How does a binder grip a surface that is partly oily and partly charged? This site, on a DUF1798 family protein, sets exposed phenylalanines and valines beside helices bearing acidic, basic and polar side chains. Our binder is a nanobody, with binding loops CDR1, CDR2 and CDR3, numbered sequentially along its chain. All structures and binding effects here come from computation, not measurement.

Target: MLQQCIESLMNDIIRIEHYFKASKDGQQFNFVMDIQPFTEKVDKHLSMLENYKVQVISLPLMNEKKYQLMIAHIKDLSVSCFFSKTSKKVFIDQFKAVKHELHYLNRMINT

Starting nanobody: QVQLQESGGGLVQPGGSLRLSCAASGRTDGIKYMSWFRQAPGKEREFVATALWSGGYTFYADSVQGRFTVSRDNAKNTVYLQMNSLKPEDTAVYYCAIRRRTSSGEYERYWGQGTQVTVSS

Folding the sequences together gives this model.
């Protein structure tokens, strides 16, 4: 259901923030054991959300452009969070935008 | 339904360079990334490098970081591995692999036949 899709993605961005902080603290990540499994899980969650795209873009503060931008940001964050060289400003701007959109969606589907 | 053809292997002296190519053909929709693995005699197959199909991200095993560069040509469904400063311990069969997401949302992996790289003084 759409609610489960939003909840899964909200959990994913919590993990993304954790990985970003760990990367900035110098933790190294293994592609096969760490990075690949996580990015594939996020990609699956985004694919499930796509089944509800028409419902999501019909919400008052959503549209096709905002939807596509949110998807693009989540995809990029799911990879960039593993690199210490990722710009903190770029990461935080994308992360806040995604968090705001997911919280909006979560509030709207719970009413 | 996907065929992978590696090329560019050979014999090279320590410190030398080789460039491997891998072309994918058949059903290439849904490719998420292409990777290189290698297997030395008596050892397990190990990860070398990967290039994500979009977004420009690349990943390397620690043993090749700074010496190897993976790149891709999406128009040709081809990934390359530029191997510089080669060492005897780089001797292995190098395999191309793709990770493809099916229409059902499952991830599958396809392997090439391998190309031999031998670094010998």
């Amino acid at each position: 259901m759409l609610q489960q899709c939003i909840e899964s993605l909200m959990n994913d961005i919590i993990r993304i923030e954790h990985y970003f902080k760990a990367s900035k603290d110098g933790q190294q990540f293994n592609f096969v054991m760490d990075i690949q499994p996580f990015t594939e899980k996020v990609d699956k969650h985004l694919s499930m959300l796509e089944n509800y795209k028409v419902q999501v873009i019909s919400l008052p503060l959503m549209n096709e452009k905002k939807y596509q931008l949110m998807i693009a940001h989540i995809k990029d964050l799911s990879v960039s969070c593993f690199f210490s060289k990722t710009s903190k400003k770029v990461f935080i701007d994308q992360f806040k935008a995604v968090k705001h959109e997911l919280h909006y969606l979560n509030r709207m589907i719970n009413t | 339904q996907v065929q992978l053809q590696e090329s560019g292997g050979g014999l090279v002296q320590p410190g030398g360079s080789l460039r491997l190519s891998c072309a994918a053909s058949g059903r290439t929709d849904g490719i998420k990334y292409m990777s290189w693995f290698r297997q030395a005699p008596g050892k397990e197959r190990e990860f070398v490098a990967t290039a994500l199909w979009s977004g420009g991200y690349t990943f390397y095993a620690d043993s090749v970081q700074g010496r190897f560069t993976v790149s891709r040509d999406n128009a040709k469904n081809t990934v390359y591995l530029q191997m510089n400063s080669l060492k005897p311990e780089d001797t292995a069969v190098y395999y191309c692999a793709i990770r493809r997401r099916t229409s059902s949302g499952e991830y599958e992996r396809y392997w090439g036949q391998g190309t031999q790289v031998t670094v010998s003084s």

Each mutant carries one nanobody substitution and is compared with the reference, the best design so far.

## Binder position 59

Q: What does Phe59 to Met do in CDR2?

A: Computed binding goes down. The ring touches the target's Phe31, Ile35, Val79 and Phe83, whereas methionine misses Val79. Nearby, the binder's Tyr57 shifts its hydrogen bond from target Asp76 to Thr86. A broad ring probably fills this hydrophobic patch better than a flexible chain.

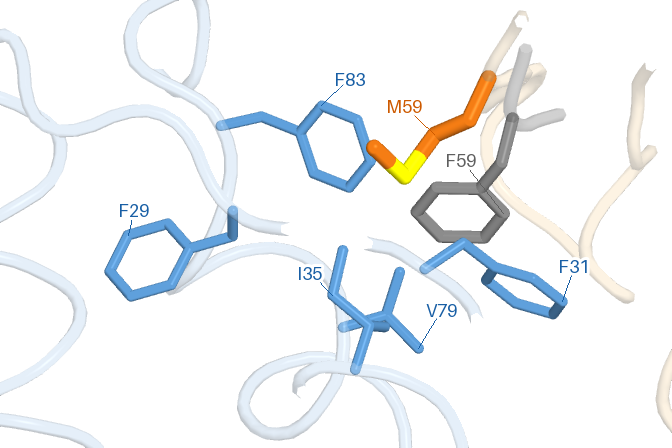
Phe59 to Met near Phe31, Ile35, Val79 and Phe83, with the old side chain gray, the new one orange and target residues blue. Only one of the repeated predictions is pictured each time, with dashes for its possible hydrogen bonds; the text counts only contacts that most of the models share.

## Binder position 109

Q: How does Arg109 to Glu fare in CDR3?

A: It ranks about level, so the reference stays. Arginine hydrogen-bonds to the target's Gln36, while glutamate has no steady partner, and the salt bridge between binder Lys32 and target Asp43 also disappears. Arginine apparently contributes little here.

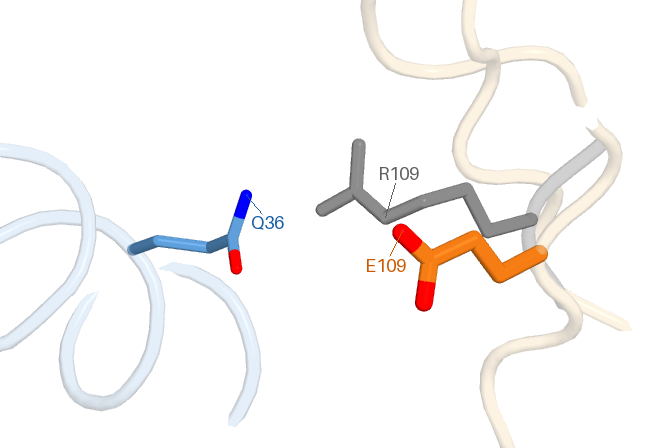
Arg109 to Glu beside target Gln36.

## Binder position 101

Q: What follows from Arg101 to Glu, also in CDR3?

A: This is predicted to weaken binding. Arginine pairs with the target's Asp43, rests against Lys44 and hydrogen-bonds to Ser47. Glutamate loses these contacts and brings a negative charge near Asp43, likely turning attraction into repulsion.

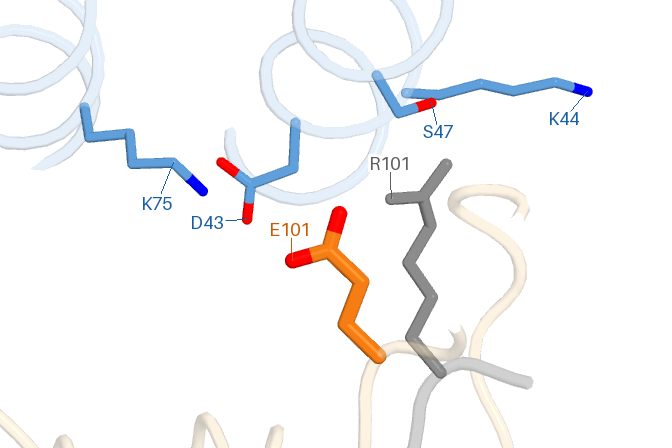
Arg101 to Glu near target Asp43, Lys44 and Ser47.

## Binder position 30

Q: What about Gly30 to Asn in CDR1?

A: Computed binding is essentially unchanged. Neither residue makes steady contact with the target, and the reference keeps glycine.

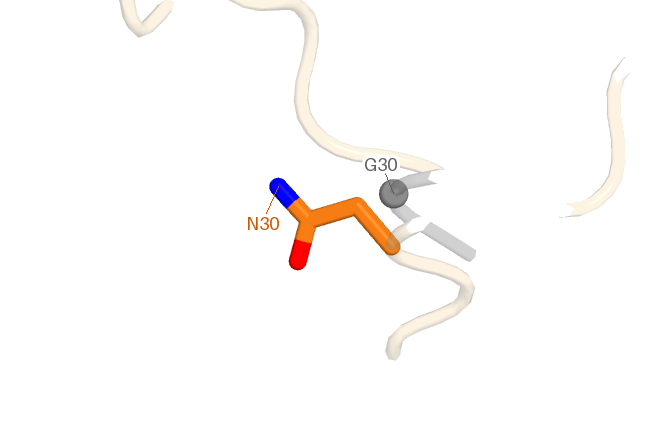
Gly30 to Asn, with no target residue close enough to draw.

## Binder position 50

Q: How does Thr50 to Ile rank in CDR2?

A: Far lower. Threonine lies against the target's Phe31, but the mutant cannot be placed on the target reliably. Extra bulk or the missing hydroxyl could be responsible; without a trustworthy structure, we cannot tell.

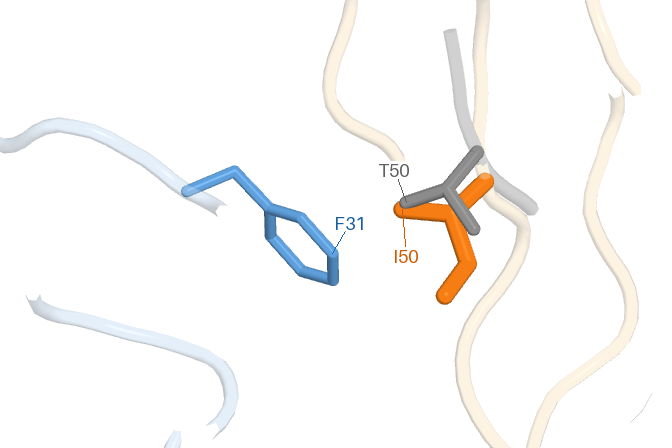
Thr50 to Ile beside target Phe31.

## Binder position 52

Q: What does Leu52 to Ile do in the same loop?

A: The mutant is expected to be a weaker binder. Isoleucine keeps leucine's contact with the target's Val79 and adds Phe31, while binder Arg101 leaves target Lys44. These contacts do not clearly explain the decline.

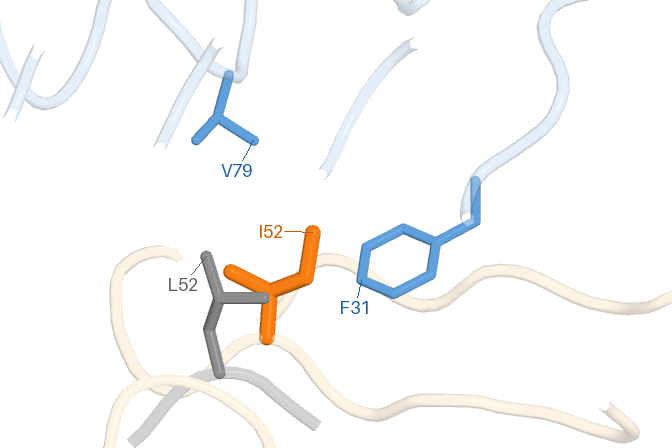
Leu52 to Ile near target Phe31 and Val79.

## Binder position 57

Q: What happens with Tyr57 to Asn in CDR2?

A: Computed binding goes down sharply. Tyrosine hydrogen-bonds to the target's Asp76 and lies across Val79, Ser80 and Phe83. Asparagine retains only Phe83, probably being too short to span this surface. The binder's Lys32 also loses its salt bridge.

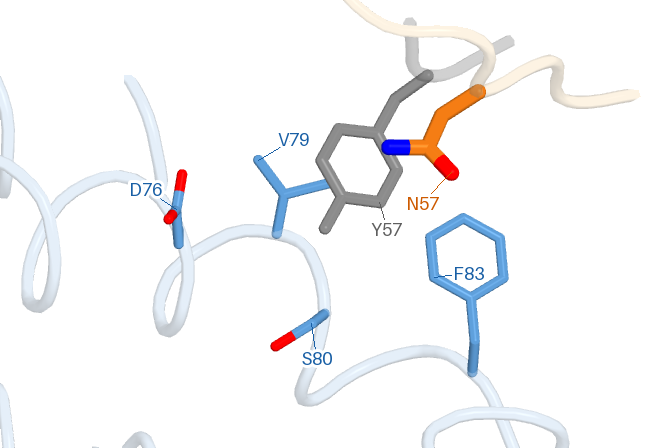
Tyr57 to Asn near target Asp76, Val79, Ser80 and Phe83.

## Position 57 again

Q: And Tyr57 to Leu?

A: This mutant ranks much lower, and its bound arrangement is uncertain. Leucine is hydrophobic but has neither tyrosine's ring nor a hydroxyl for the target's Asp76, suggesting that oiliness alone is insufficient.

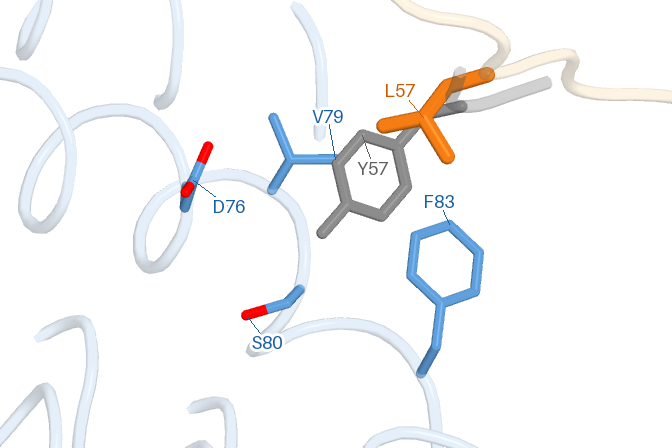
Tyr57 to Leu near target Asp76, Val79, Ser80 and Phe83.

## Position 109 again

Q: What does Arg109 to Tyr do?

A: It is predicted to strengthen binding greatly, and becomes the reference. Tyrosine preserves the hydrogen bond to the target's Gln36 and also leans against that residue. Binder Arg99 gains contact with Gln36, and Lys32 with target Thr39 and Glu40, although Arg101 loses its salt bridge to Asp43. Closer packing plausibly outweighs that loss.

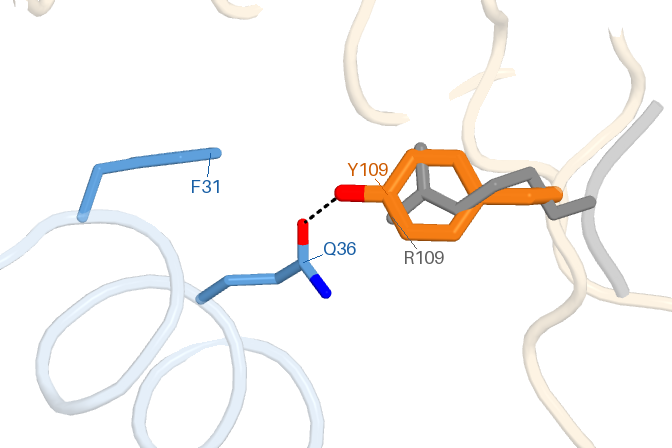
Arg109 to Tyr near target Phe31 and Gln36.

## Position 52 again

Q: With Tyr109 in place, how does Leu52 to Tyr fare?

A: It ranks far higher, so the reference now carries both tyrosines. The ring reaches the target's Phe31 as well as Val79. Isoleucine does too, so the gain may come from aromatic shape rather than contact alone. Binder Tyr57 settles against target Asp76, while Lys32 leaves Thr39 and Glu40 and nears the target's like-charged Lys75.

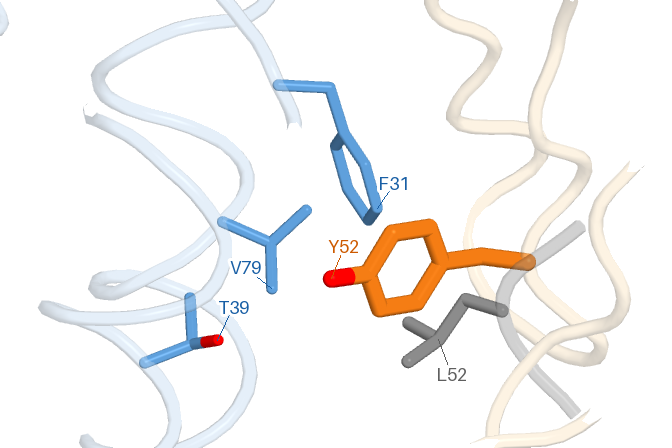
Leu52 to Tyr near target Phe31, Thr39 and Val79.

## Binder position 33

Q: What comes of Tyr33 to Glu in CDR1?

A: Computed binding goes down steeply, and no dependable complex emerges. Tyrosine touches the target's Phe31 and hydrogen-bonds to Gln36. Glutamate removes the ring and may be repelled by the target's nearby Glu40.

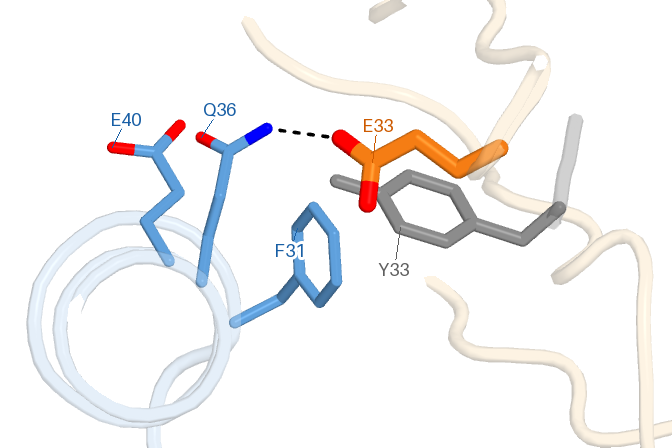
Tyr33 to Glu near target Phe31, Gln36 and Glu40.

## Back to position 57

Q: How does Tyr57 to Asp compare?

A: Expect a much weaker binder. Aspartate keeps the target's Phe83 and forms a salt bridge with Lys85, but gives up Asp76, Val79 and Ser80. Binder Phe59 also loses target Val79 and Phe82. An ion pair seems poor compensation for the ring's coverage.

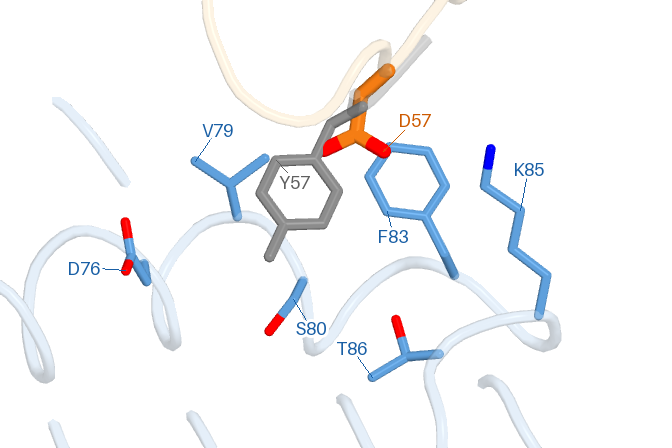
Tyr57 to Asp near target Asp76, Val79, Phe83 and Lys85.

## Binder position 99

Q: What does Arg99 to His do in CDR3?

A: The mutant ranks far lower. Both side chains touch the target's Gln36 and Glu40, but the salt bridge to Glu40 becomes a hydrogen bond. Histidine is shorter and mostly neutral, so lost charge pairing is a likely cause.

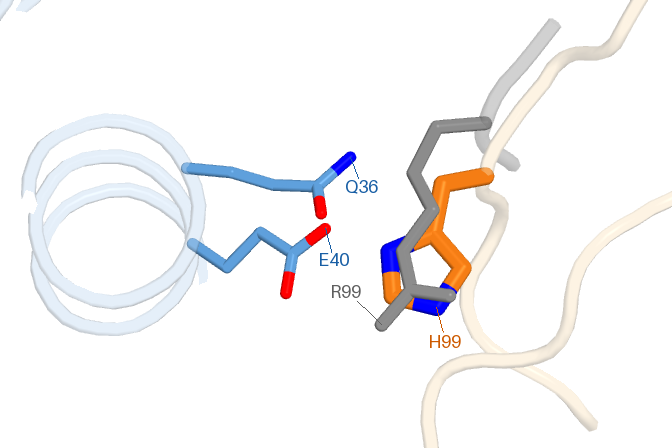
Arg99 to His near target Gln36 and Glu40.

## Binder position 32

Q: What is the effect of Lys32 to Tyr in CDR1?

A: It is predicted to weaken binding greatly. Tyrosine touches and hydrogen-bonds to the target's Asp43, replacing lysine's salt bridge and removing the like-charge encounter with Lys75. Binder Arg101 regains its own bridge to Asp43, apparently without compensating. Positive charge may matter here, though the contacts only partly explain the drop.

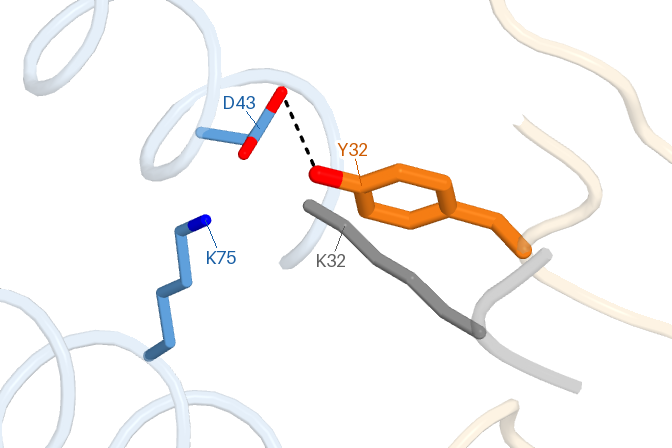
Lys32 to Tyr near target Asp43 and Lys75.

## Position 33 again

Q: What about Tyr33 to Gly?

A: Computed binding goes down substantially. Contacts with the target's Phe31 and Gln36 vanish, and binder Phe59 loses target Phe82. Since glycine adds no charge, losing tyrosine's side chain seems costly in itself.

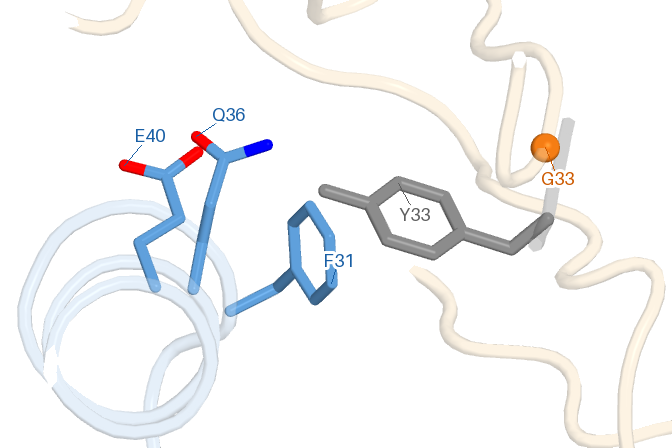
Tyr33 to Gly near target Phe31, Gln36 and Glu40.

## Back to position 52

Q: Where does Tyr52 to Arg rank?

A: Far below the reference. Arginine keeps the target's Val79 but loses Phe31, and binder Tyr33 and Tyr109 both lose their hydrogen bonds to target Gln36. A flexible, charged chain probably suits this oily patch poorly.

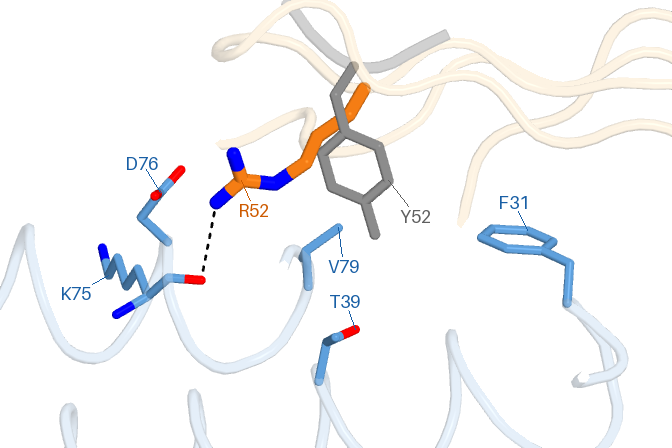
Tyr52 to Arg near target Phe31, Lys75 and Val79.

## What this target wants

The best design combines Arg109 to Tyr with Leu52 to Tyr. It is expected to be a much stronger binder than the start, and its interface is modelled with confidence.

Final nanobody: QVQLQESGGGLVQPGGSLRLSCAASGRTDGIKYMSWFRQAPGKEREFVATAYWSGGYTFYADSVQGRFTVSRDNAKNTVYLQMNSLKPEDTAVYYCAIRRRTSSGEYEYYWGQGTQVTVSS

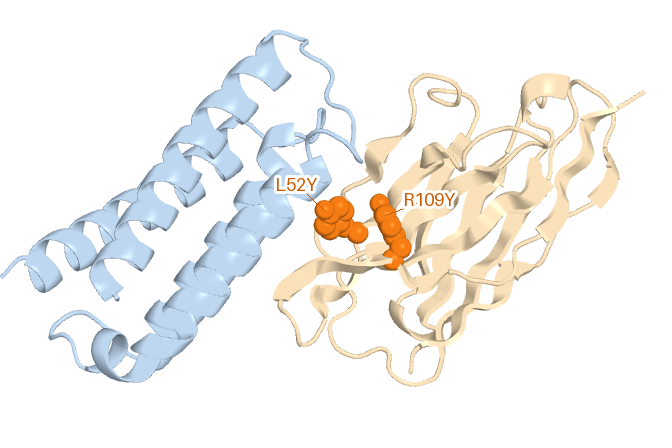
The whole final complex, target pale blue and binder pale orange, with the side chains that differ from the start as orange spheres.

The predictions favor aromatic cover for the target's hydrophobic patch around Phe31, Val79 and Phe83, supplied by binder Tyr33, Tyr52, Tyr57 and Phe59. Framework Phe37 and Phe47 also touch target Val32, though neither is tested. Tyrosine suits positions that can combine packing with hydrogen bonding: Tyr57 at target Asp76, and Tyr33 and Tyr109 at Gln36.

Along the acidic stretch, the predictions favor positive side chains: binder Arg99 facing Glu40, Lys32 facing Asp43, and Arg101 nearby. They disfavor replacing the rings with smaller or charged residues, neutralizing positions 32 or 99, placing an acid at 101, and putting isoleucine at 50 or 52.